Client: Which surface of the target does this nanobody cover? The target is mitochondrial cytochrome c oxidase subunit 6, from fungi.

Target sequence: MSHSQDRNNFESFNEKYEKFFKNVEDLFELQRGLNNAFAYDFVPMPSVIEEALRAARRVNDFPTAVRIFEGIKHKVKNKKQYQQYLDELKSLREELGISLKEELM

Starting nanobody: QVQLQESGGGLVQAGGSLRLSCAASGRTSYIQTMGWFRQAPGKEREFVAAITRSGVYIKYVDSVKGRFTISRDNSKNTVYLEMNSLKPEDTAVYYCGAILRIVDDYDDEEAYDYWGQGTQVTVSS

The predicted pose of the binder on its target:
């Protein structure tokens, strides 16, 4: 409806999933949370993606980390926005040893 | 719900320096980009500088490049604008703004979700 309501919904969405990913400790719940988060019209902000990536590392599941980036890639409006996500998350990707799908091919 | 509060404005002679601060409160964990705009009397609000959460993306309007430096301290939820070699043309009310999500253009006033109330910078000759 309004930009104000969309903004509030986006803030609440990010708060919910940041908290969820910070606390998740098993792969099944992590994958359920990712399914739910990526079903929204919102793209999670980089800080929420950071927590999801840390969760994937915590449960030691590399395919889930690759899936997160593929999810972002398919939800952003264009390649310029995807590149911004990649750049904002570069230090964390390097810290966690995460390869992108395009880097594996 | 984000509140932005600018500070550090004042009166300074041409060639001088000022440091503006903008403290964010509320849901600050979800601010992706912070920026500065300015508005001189009788003019439209003008983009000055912006910086993303990681600091990887930084943009300046051409007229301030080399003189102004934007920086950000996420632990304090604060963005700074260090203004050096000030000119009378820099006289304006400076506004802090915040964007919640990834956008294409940080210099687009319409992309900003929250604004501060402004701080006056006056540069005398």
């Amino acid at each position: 409806m309004s930009h104000s309501q969309d903004r509030n919904n986006f803030e609440s969405f990010n708060e919910k999933y940041e908290k969820f990913f910070k606390n998740v400790e098993d792969l099944f719940e992590l994958q359920r949370g990712l399914n739910n988060a990526f079903a929204y019209d919102f793209v999670p902000m980089p800080s929420v993606i950071e927590e999801a990536l840390r969760a994937a590392r915590r449960v030691n599941d590399f395919p889930t980390a690759v899936r997160i980036f593929e999810g972002i890639k398919h939800k952003v409006k264009n390649k310029k926005q995807y590149q911004q996500y990649l750049d904002e998350l570069k230090s964390l990707r390097e810290e966690l040893g995460i390869s992108l799908k395009e880097e594996l091919m | 719900q984000v509140q932005l509060q600018e500070s550090g404005g004042g009166l300074v002679q041409a060639g001088g320096s000022l440091r503006l601060s903008c403290a964010a409160s509320g849901r600050t964990s979800y601010i992706q980009t912070m920026g500065w705009f300015r508005q001189a009397p009788g003019k439209e609000r003008e983009f000055v500088a912006a910086i993303t959460r990681s600091g990887v993306y930084i943009k300046y309007v051409d007229s301030v490049k080399g003189r102004f430096t934007i920086s950000r301290d996420n632990s304090k939820n604060t963005v700074y604008l260090e203004m050096n070699s000030l000119k009378p043309e820099d006289t304006a009310v400076y506004y802090c703004g915040a964007i919640l999500r990834i956008v294409d253009d940080y210099d687009d006033e319409e992309a900003y979700d929250y604004w501060g109330q402004g701080t006056q910078v006056t540069v005398s000759s």

Consultant: It covers a mostly helical surface, rich in acidic side chains, with hydrophobic footholds at the target's Phe10, Met45, Pro46 and Tyr85. Numbering runs sequentially along each chain, without an antibody scheme. The structures, and every verdict on whether binding rises, falls or holds, are computed rather than measured. Each design is compared with the template, the best one so far.

Client: Is predicted binding up, down or flat with the nanobody edits Tyr30→Gly and Ile102→Leu?

Consultant: Down. In CDR1, Tyr30 lies against the target's Asn14, Glu15, Glu18 and Met45, whereas glycine only grazes Met45. In CDR3, Leu102 leaves the target's Pro46 and reaches Glu88, while the binder's Asp104 loses its hydrogen bonds. Either edit could be responsible.

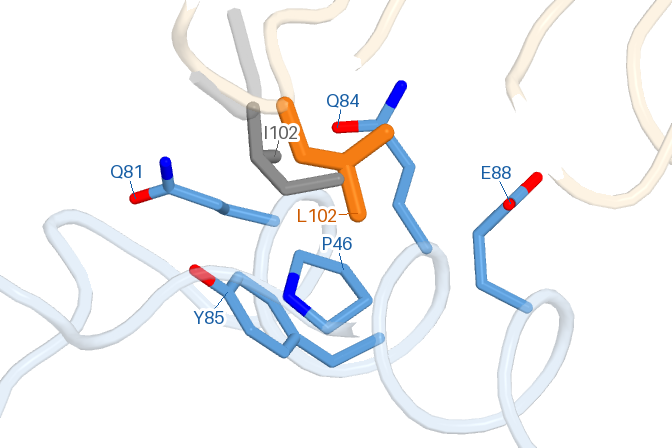
Ile102→Leu near target Pro46, Gln81 and Tyr85, with the old side chain gray, the new one orange and target residues blue. Each close-up shows one of several predicted models, with close polar atoms joined by dashes; the discussion ignores those that don't recur across predictions.

Client: What do Tyr30→His and Tyr57→Ile do to the modelled strength of the complex?

Consultant: Nothing notable, so the template stays. His30 still touches the target's Glu15 and Met45 but loses Asn14 and Glu18. In CDR2, Ile57 keeps the target's Gln84 but has no hydroxyl to bond with Asp87. A new salt bridge from binder Arg53 to target Glu50 may compensate.

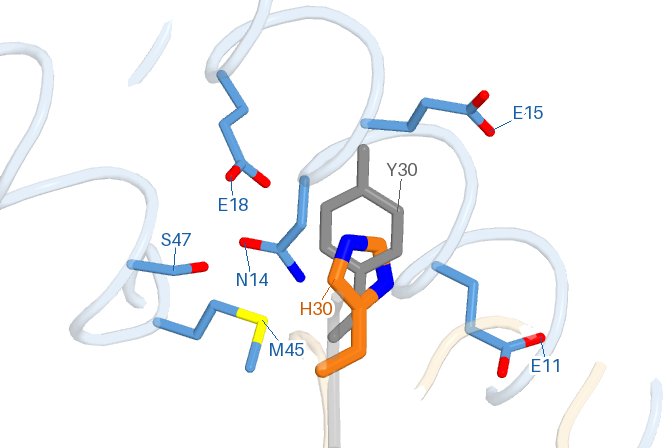
Tyr30→His beside target Asn14, Glu15, Glu18 and Met45.

Client: Tell me whether Ile102→Leu alone raises predicted binding.

Consultant: It doesn't; it lowers it sharply. Ile102 nestles among the target's Pro46, Gln81, Gln84 and Tyr85. Leucine occupies much the same site, but the binder's Asp104 loses its bonds to target Asn78 and Lys80. Moving the side chain's branch point may unsettle the neighbouring stretch of loop.

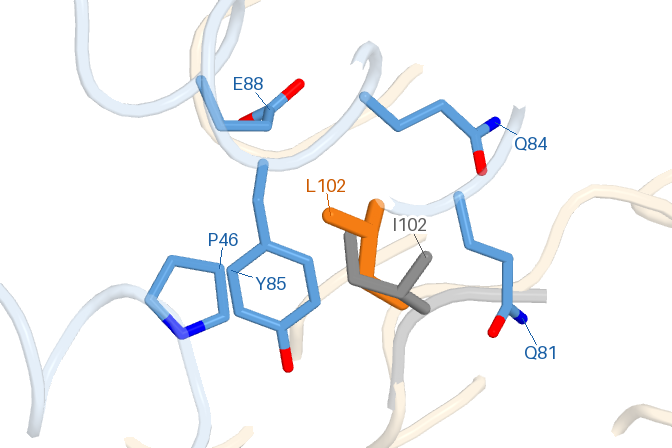
Ile102→Leu among target Pro46, Gln81, Gln84, Tyr85 and Glu88.

Client: Is Asp104→Gln expected to make the binder stickier?

Consultant: No, less sticky. This CDR3 aspartate hydrogen-bonds to the target's Asn78 and Gln81 and, through its backbone, to Lys80. Of those bonds, glutamine keeps only Asn78, though it adds one to Gln84. The salt bridge from binder Asp105 to target Lys80 also disappears.

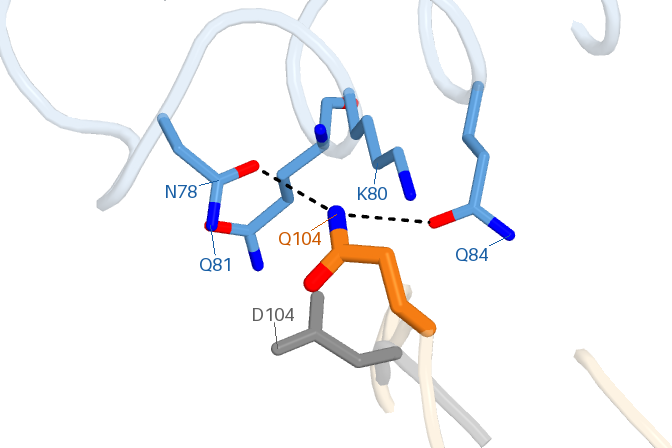
Asp104→Gln with target Asn78, Lys80, Gln81 and Gln84.

Client: Would Ile31→Tyr with Asp104→Gln bind better or worse than the template?

Consultant: Neither; the prediction is about the same. Either residue at CDR1 position 31 only brushes the target's Met45. Gln104 again lacks the aspartate's network, instead resting on target Lys80 and bonding to Gln84. Tyr31 seems to offset that cost, though its own contacts don't show how.

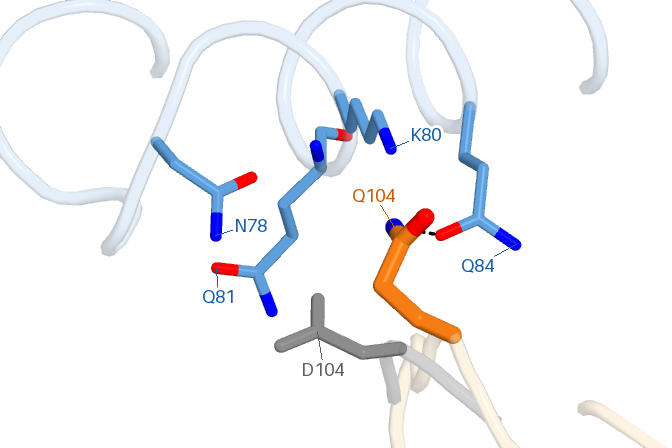
Asp104→Gln near target Lys80 and Gln84.

Client: Up, down or flat: where does Tyr114→Glu send computed binding?

Consultant: Down. Tyr114, at the end of CDR3, leans on the target's Arg7 and Glu11 and hydrogen-bonds to the latter. Glutamate gives that up and puts a negative charge beside Glu11, probably repelling it. The binder's Arg27 also loses its salt bridge to that residue.

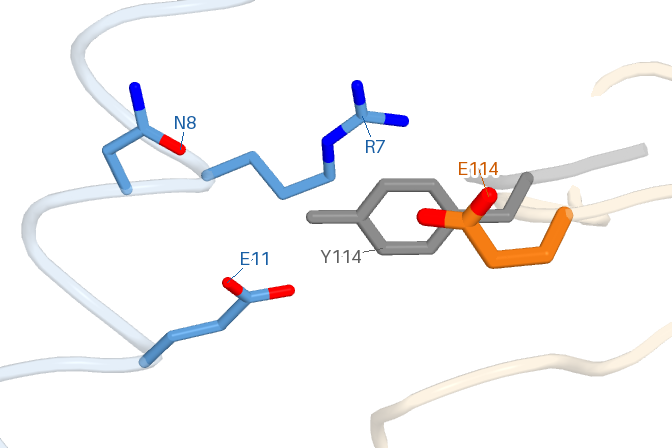
Tyr114→Glu beside target Arg7, Asn8 and Glu11.

Client: What does Ile102→His do to the predicted strength of the complex?

Consultant: It weakens it greatly. No reliable bound arrangement emerges, so the new contacts are unknown. A polar ring plausibly fits poorly where isoleucine meets the target's Pro46 and Tyr85.

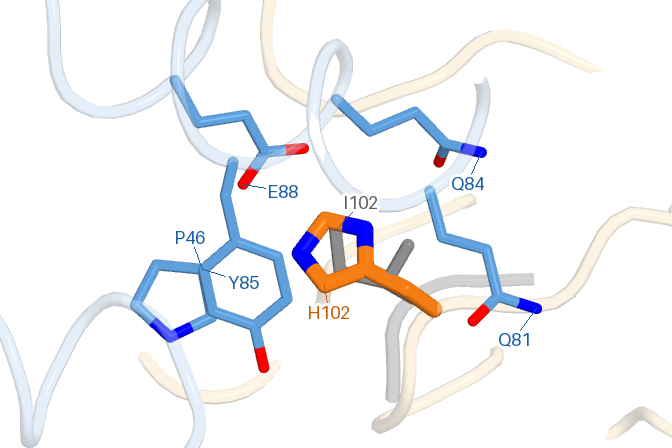
Ile102→His with target Pro46, Gln84 and Tyr85.

Client: Does Asp104→Thr raise modelled binding?

Consultant: It doesn't; it lowers it. Threonine touches the target's Lys80 but makes none of the aspartate's hydrogen bonds. Binder Asp105 and Tyr106 also lose their links to target Lys80 and Gln84, respectively, so the disturbance extends along the loop.

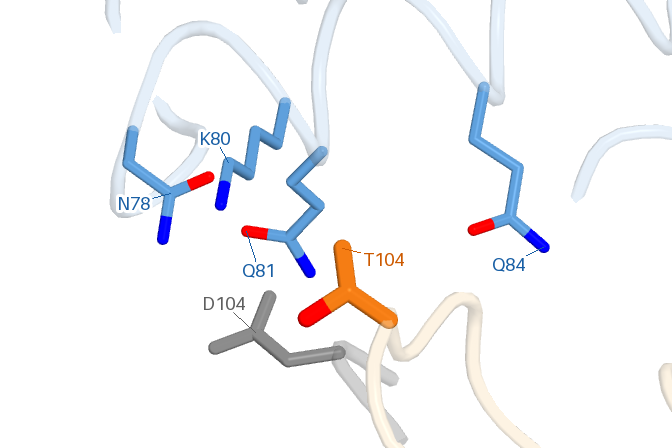
Asp104→Thr near target Asn78, Lys80 and Gln81.

Client: Do Leu100→Ile and Arg101→Pro make the binder stickier?

Consultant: No, it is predicted to be less sticky. In CDR3, Ile100 keeps the target's Phe10 but exchanges Arg7 and Glu11 for Met45. Pro101 also touches Phe10, but cannot replace arginine's salt bridge to target Asp6. That lost charge pair may matter, although neither edit is isolated.

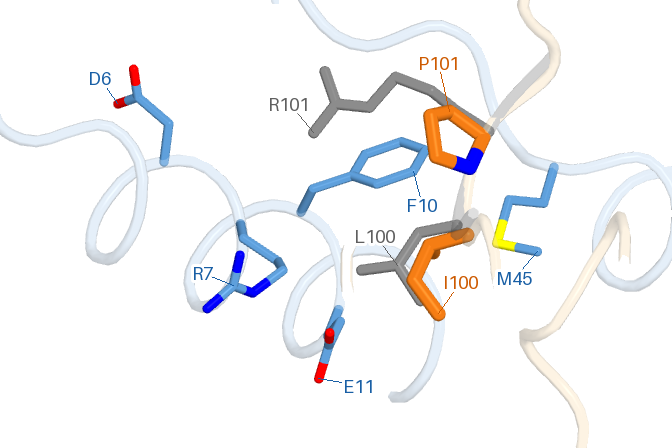
Leu100→Ile and Arg101→Pro with target Asp6, Phe10 and Met45.

Client: Would Tyr57→Ile with Tyr114→Ala bind better or worse than the template?

Consultant: Worse, by prediction. Ile57 keeps the target's Gln84 but loses Asp87, and Ala114 makes no lasting contact where tyrosine meets target Arg7 and Glu11. With the glutamate result, this suggests that Tyr114 is valuable, but Ile57 may share the blame.

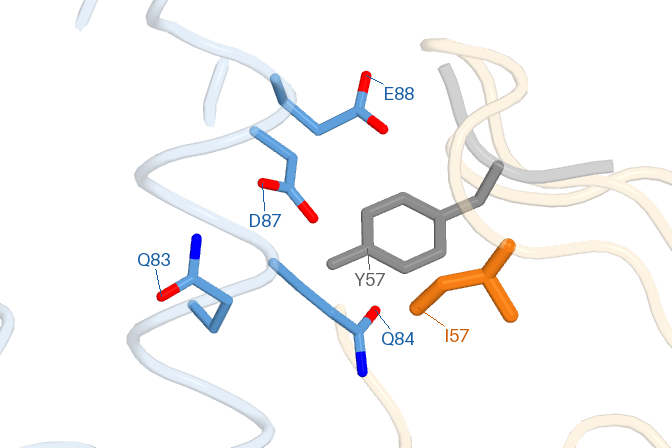
Tyr57→Ile beside target Gln84 and Asp87.

Client: Is expected binding up, down or flat with Leu100→Gly?

Consultant: Flat. Leucine covers the target's Arg7, Phe10 and Glu11, while glycine only skims Phe10 and Met45. The binder's Tyr30 trades its bond to target Glu18 for bonds to Glu15 and the Glu11 backbone, which may make up for the lost packing.

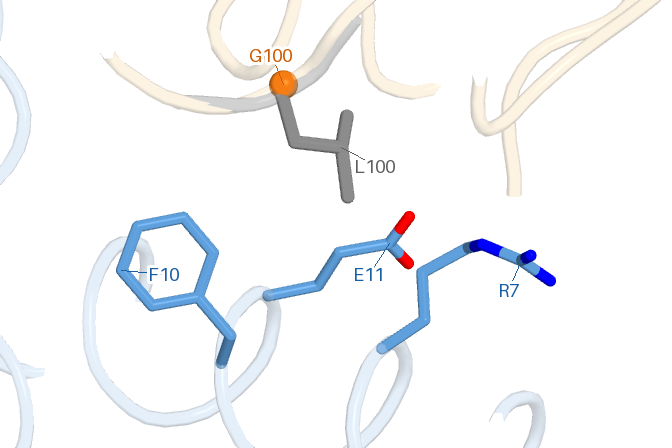
Leu100→Gly near target Arg7, Phe10 and Glu11.

Client: What do Tyr30→His and Tyr106→Leu do to the computed strength of the complex?

Consultant: They strengthen it, and both enter the template. Like tyrosine, His30 lies against the target's Asn14, Glu15 and Met45 and hydrogen-bonds to Glu18, so a smaller polar ring seems to suit this acidic patch. In CDR3, Leu106 gives up tyrosine's bond to target Gln84 and finds no stable partner. The contacts don't explain the gain, and neither edit can take sole credit.

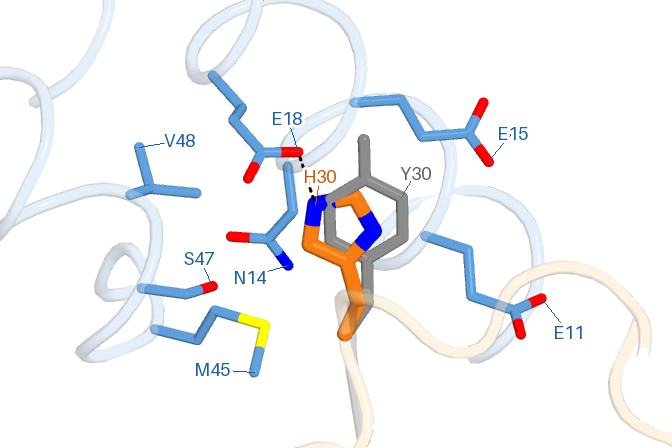
Tyr30→His among target Asn14, Glu15, Glu18 and Met45.

Client: On this new template, say whether Asp104→Glu raises predicted binding.

Consultant: It doesn't; it lowers it. Glutamate keeps the charge and the bond to target Asn78, but loses those to Gln81 and Lys80, and the binder's Asp105 loses its salt bridge. Side-chain length appears to matter here, since charge alone is not enough.

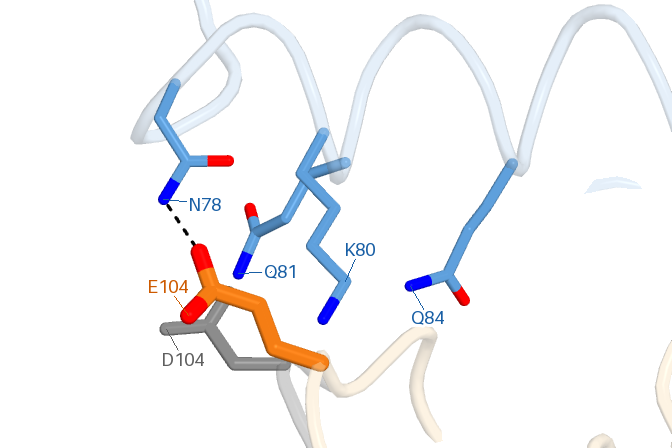
Asp104→Glu with target Asn78, Lys80 and Gln81.

Client: Is Ile102→Thr expected to make the binder stickier?

Consultant: No, far less sticky. Threonine still meets the target's Pro46 and Tyr85, but no longer Gln81 or Gln84. It branches like isoleucine yet is smaller and polar, suggesting that the site needs hydrophobic bulk as well as shape.

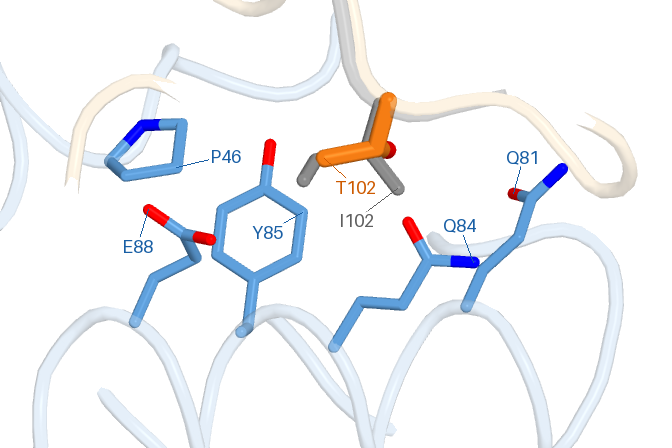
Ile102→Thr among target Pro46, Gln81, Gln84 and Tyr85.

Client: Would Gln32→Leu bind better or worse than the template?

Consultant: Neither; modelled binding is about the same. In CDR1, leucine keeps the target's Pro46 and replaces a hydrogen bond to Glu88 with packing. Binder Arg53 gains a salt bridge to that glutamate while binder Asp105 loses its own, so the changes may cancel. Gln32 stays.

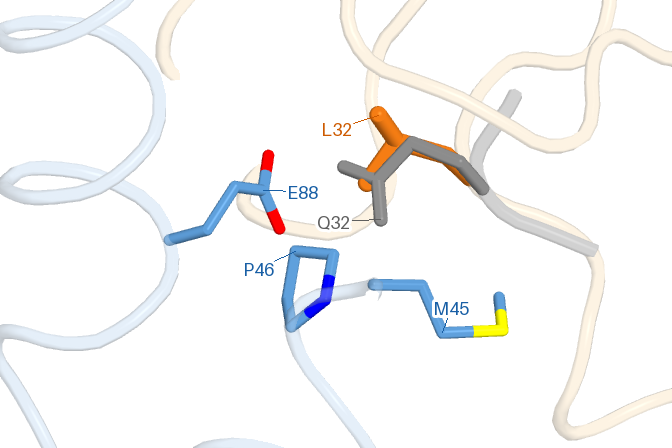
Gln32→Leu beside target Met45, Pro46 and Glu88.

Client: Up, down or flat: how do Thr52→Asn and Leu100→Arg affect predicted binding?

Consultant: Down, a long way. In CDR2, Asn52 loses threonine's hydrogen bond to target Glu88. Arg100 forms a salt bridge with target Glu11 but leaves Arg7, and the binder's Tyr114 stops packing against both. The new charge pair apparently cannot cover the losses, and each edit's share is unknown.

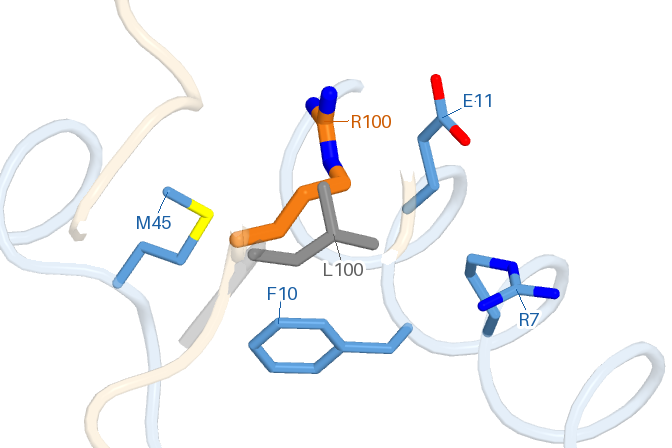
Leu100→Arg near target Arg7, Phe10 and Glu11.

Client: What does Asp104→Thr do to the complex on the current template?

Consultant: It is predicted to weaken it greatly. Threonine rests against the target's Lys80 and Gln81, but the aspartate's hydrogen bonds to them and to Asn78 are gone. On both templates, simple contact seems a poor substitute for those bonds.

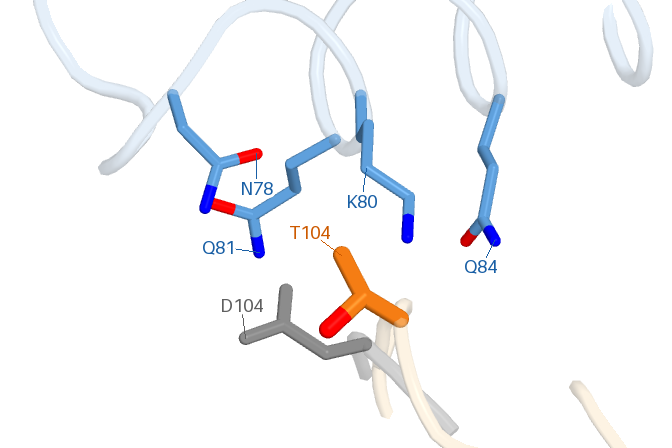
Asp104→Thr with target Asn78, Lys80, Gln81 and Gln84.

Client: Do Leu100→Asn and Ile102→Leu raise computed binding?

Consultant: They don't; they lower it steeply. Asn100 keeps the target's Phe10 and bonds to Glu11 but leaves Arg7. Leu102 trades target Gln81 for Glu88. Binder Arg101 loses its salt bridge, and binder Asp104 again loses target Asn78. Leu102 is costly alone on the earlier template, making it the likelier cause.

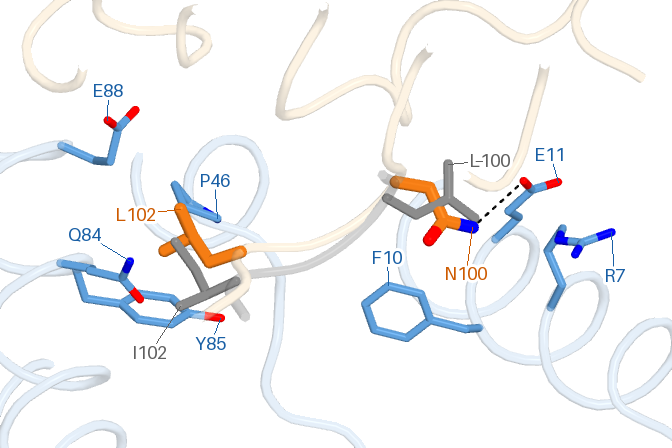
Leu100→Asn and Ile102→Leu with target Phe10, Glu11, Pro46 and Tyr85.

Client: Does Val56→Ala make the binder stickier?

Consultant: Yes, it is predicted to be stickier, and the edit joins the template. In CDR2, the outgoing valine hardly reaches the target's Asp87 and Glu88, whereas alanine sits against both, perhaps because a smaller side chain lets the loop settle closer. Binder Tyr114 also gains a bond to target Arg7 while losing its packing against Glu11.

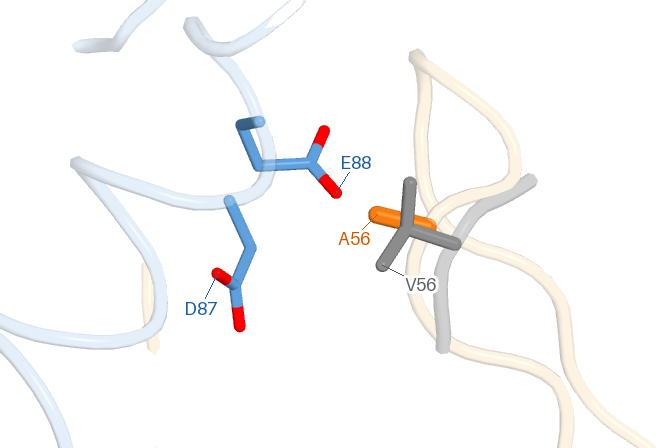
Val56→Ala beside target Asp87 and Glu88.

Client: Which design is best overall?

Consultant: The one carrying Tyr30→His, Val56→Ala and Tyr106→Leu. It is predicted to bind far better than the starting nanobody, with a confidently modelled interface.

Final sequence: QVQLQESGGGLVQAGGSLRLSCAASGRTSHIQTMGWFRQAPGKEREFVAAITRSGAYIKYVDSVKGRFTISRDNSKNTVYLEMNSLKPEDTAVYYCGAILRIVDDLDDEEAYDYWGQGTQVTVSS

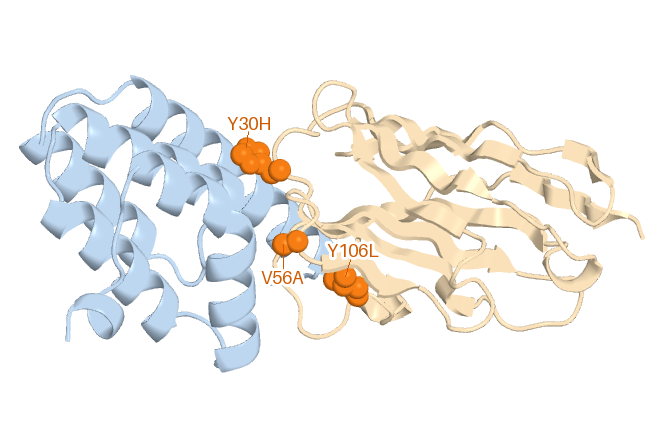
The final complex, with the target pale blue, the binder pale orange and side chains that differ from the start as orange spheres.

Client: What does this target want from a binder?

Consultant: Above all, the predictions favor keeping the binder's Ile102 and Asp104. Isoleucine supplies a particular hydrophobic shape against target Pro46 and Tyr85, and the short aspartate bonds to target Asn78, Lys80 and Gln81. Even their close relatives, leucine and glutamate, are best avoided.

Around that core, they favor a hydrogen-bonding ring at binder position 30, with histidine improving the design when paired with Leu106, a small side chain at 56, and tyrosine at 114, where an acid would face the target's Glu11. Keeping the binder's Thr52 and Arg101 for their acidic partners looks prudent, though that evidence comes from paired edits. Binder position 32 tolerates leucine and position 100 tolerates glycine, but neither brings a predicted gain.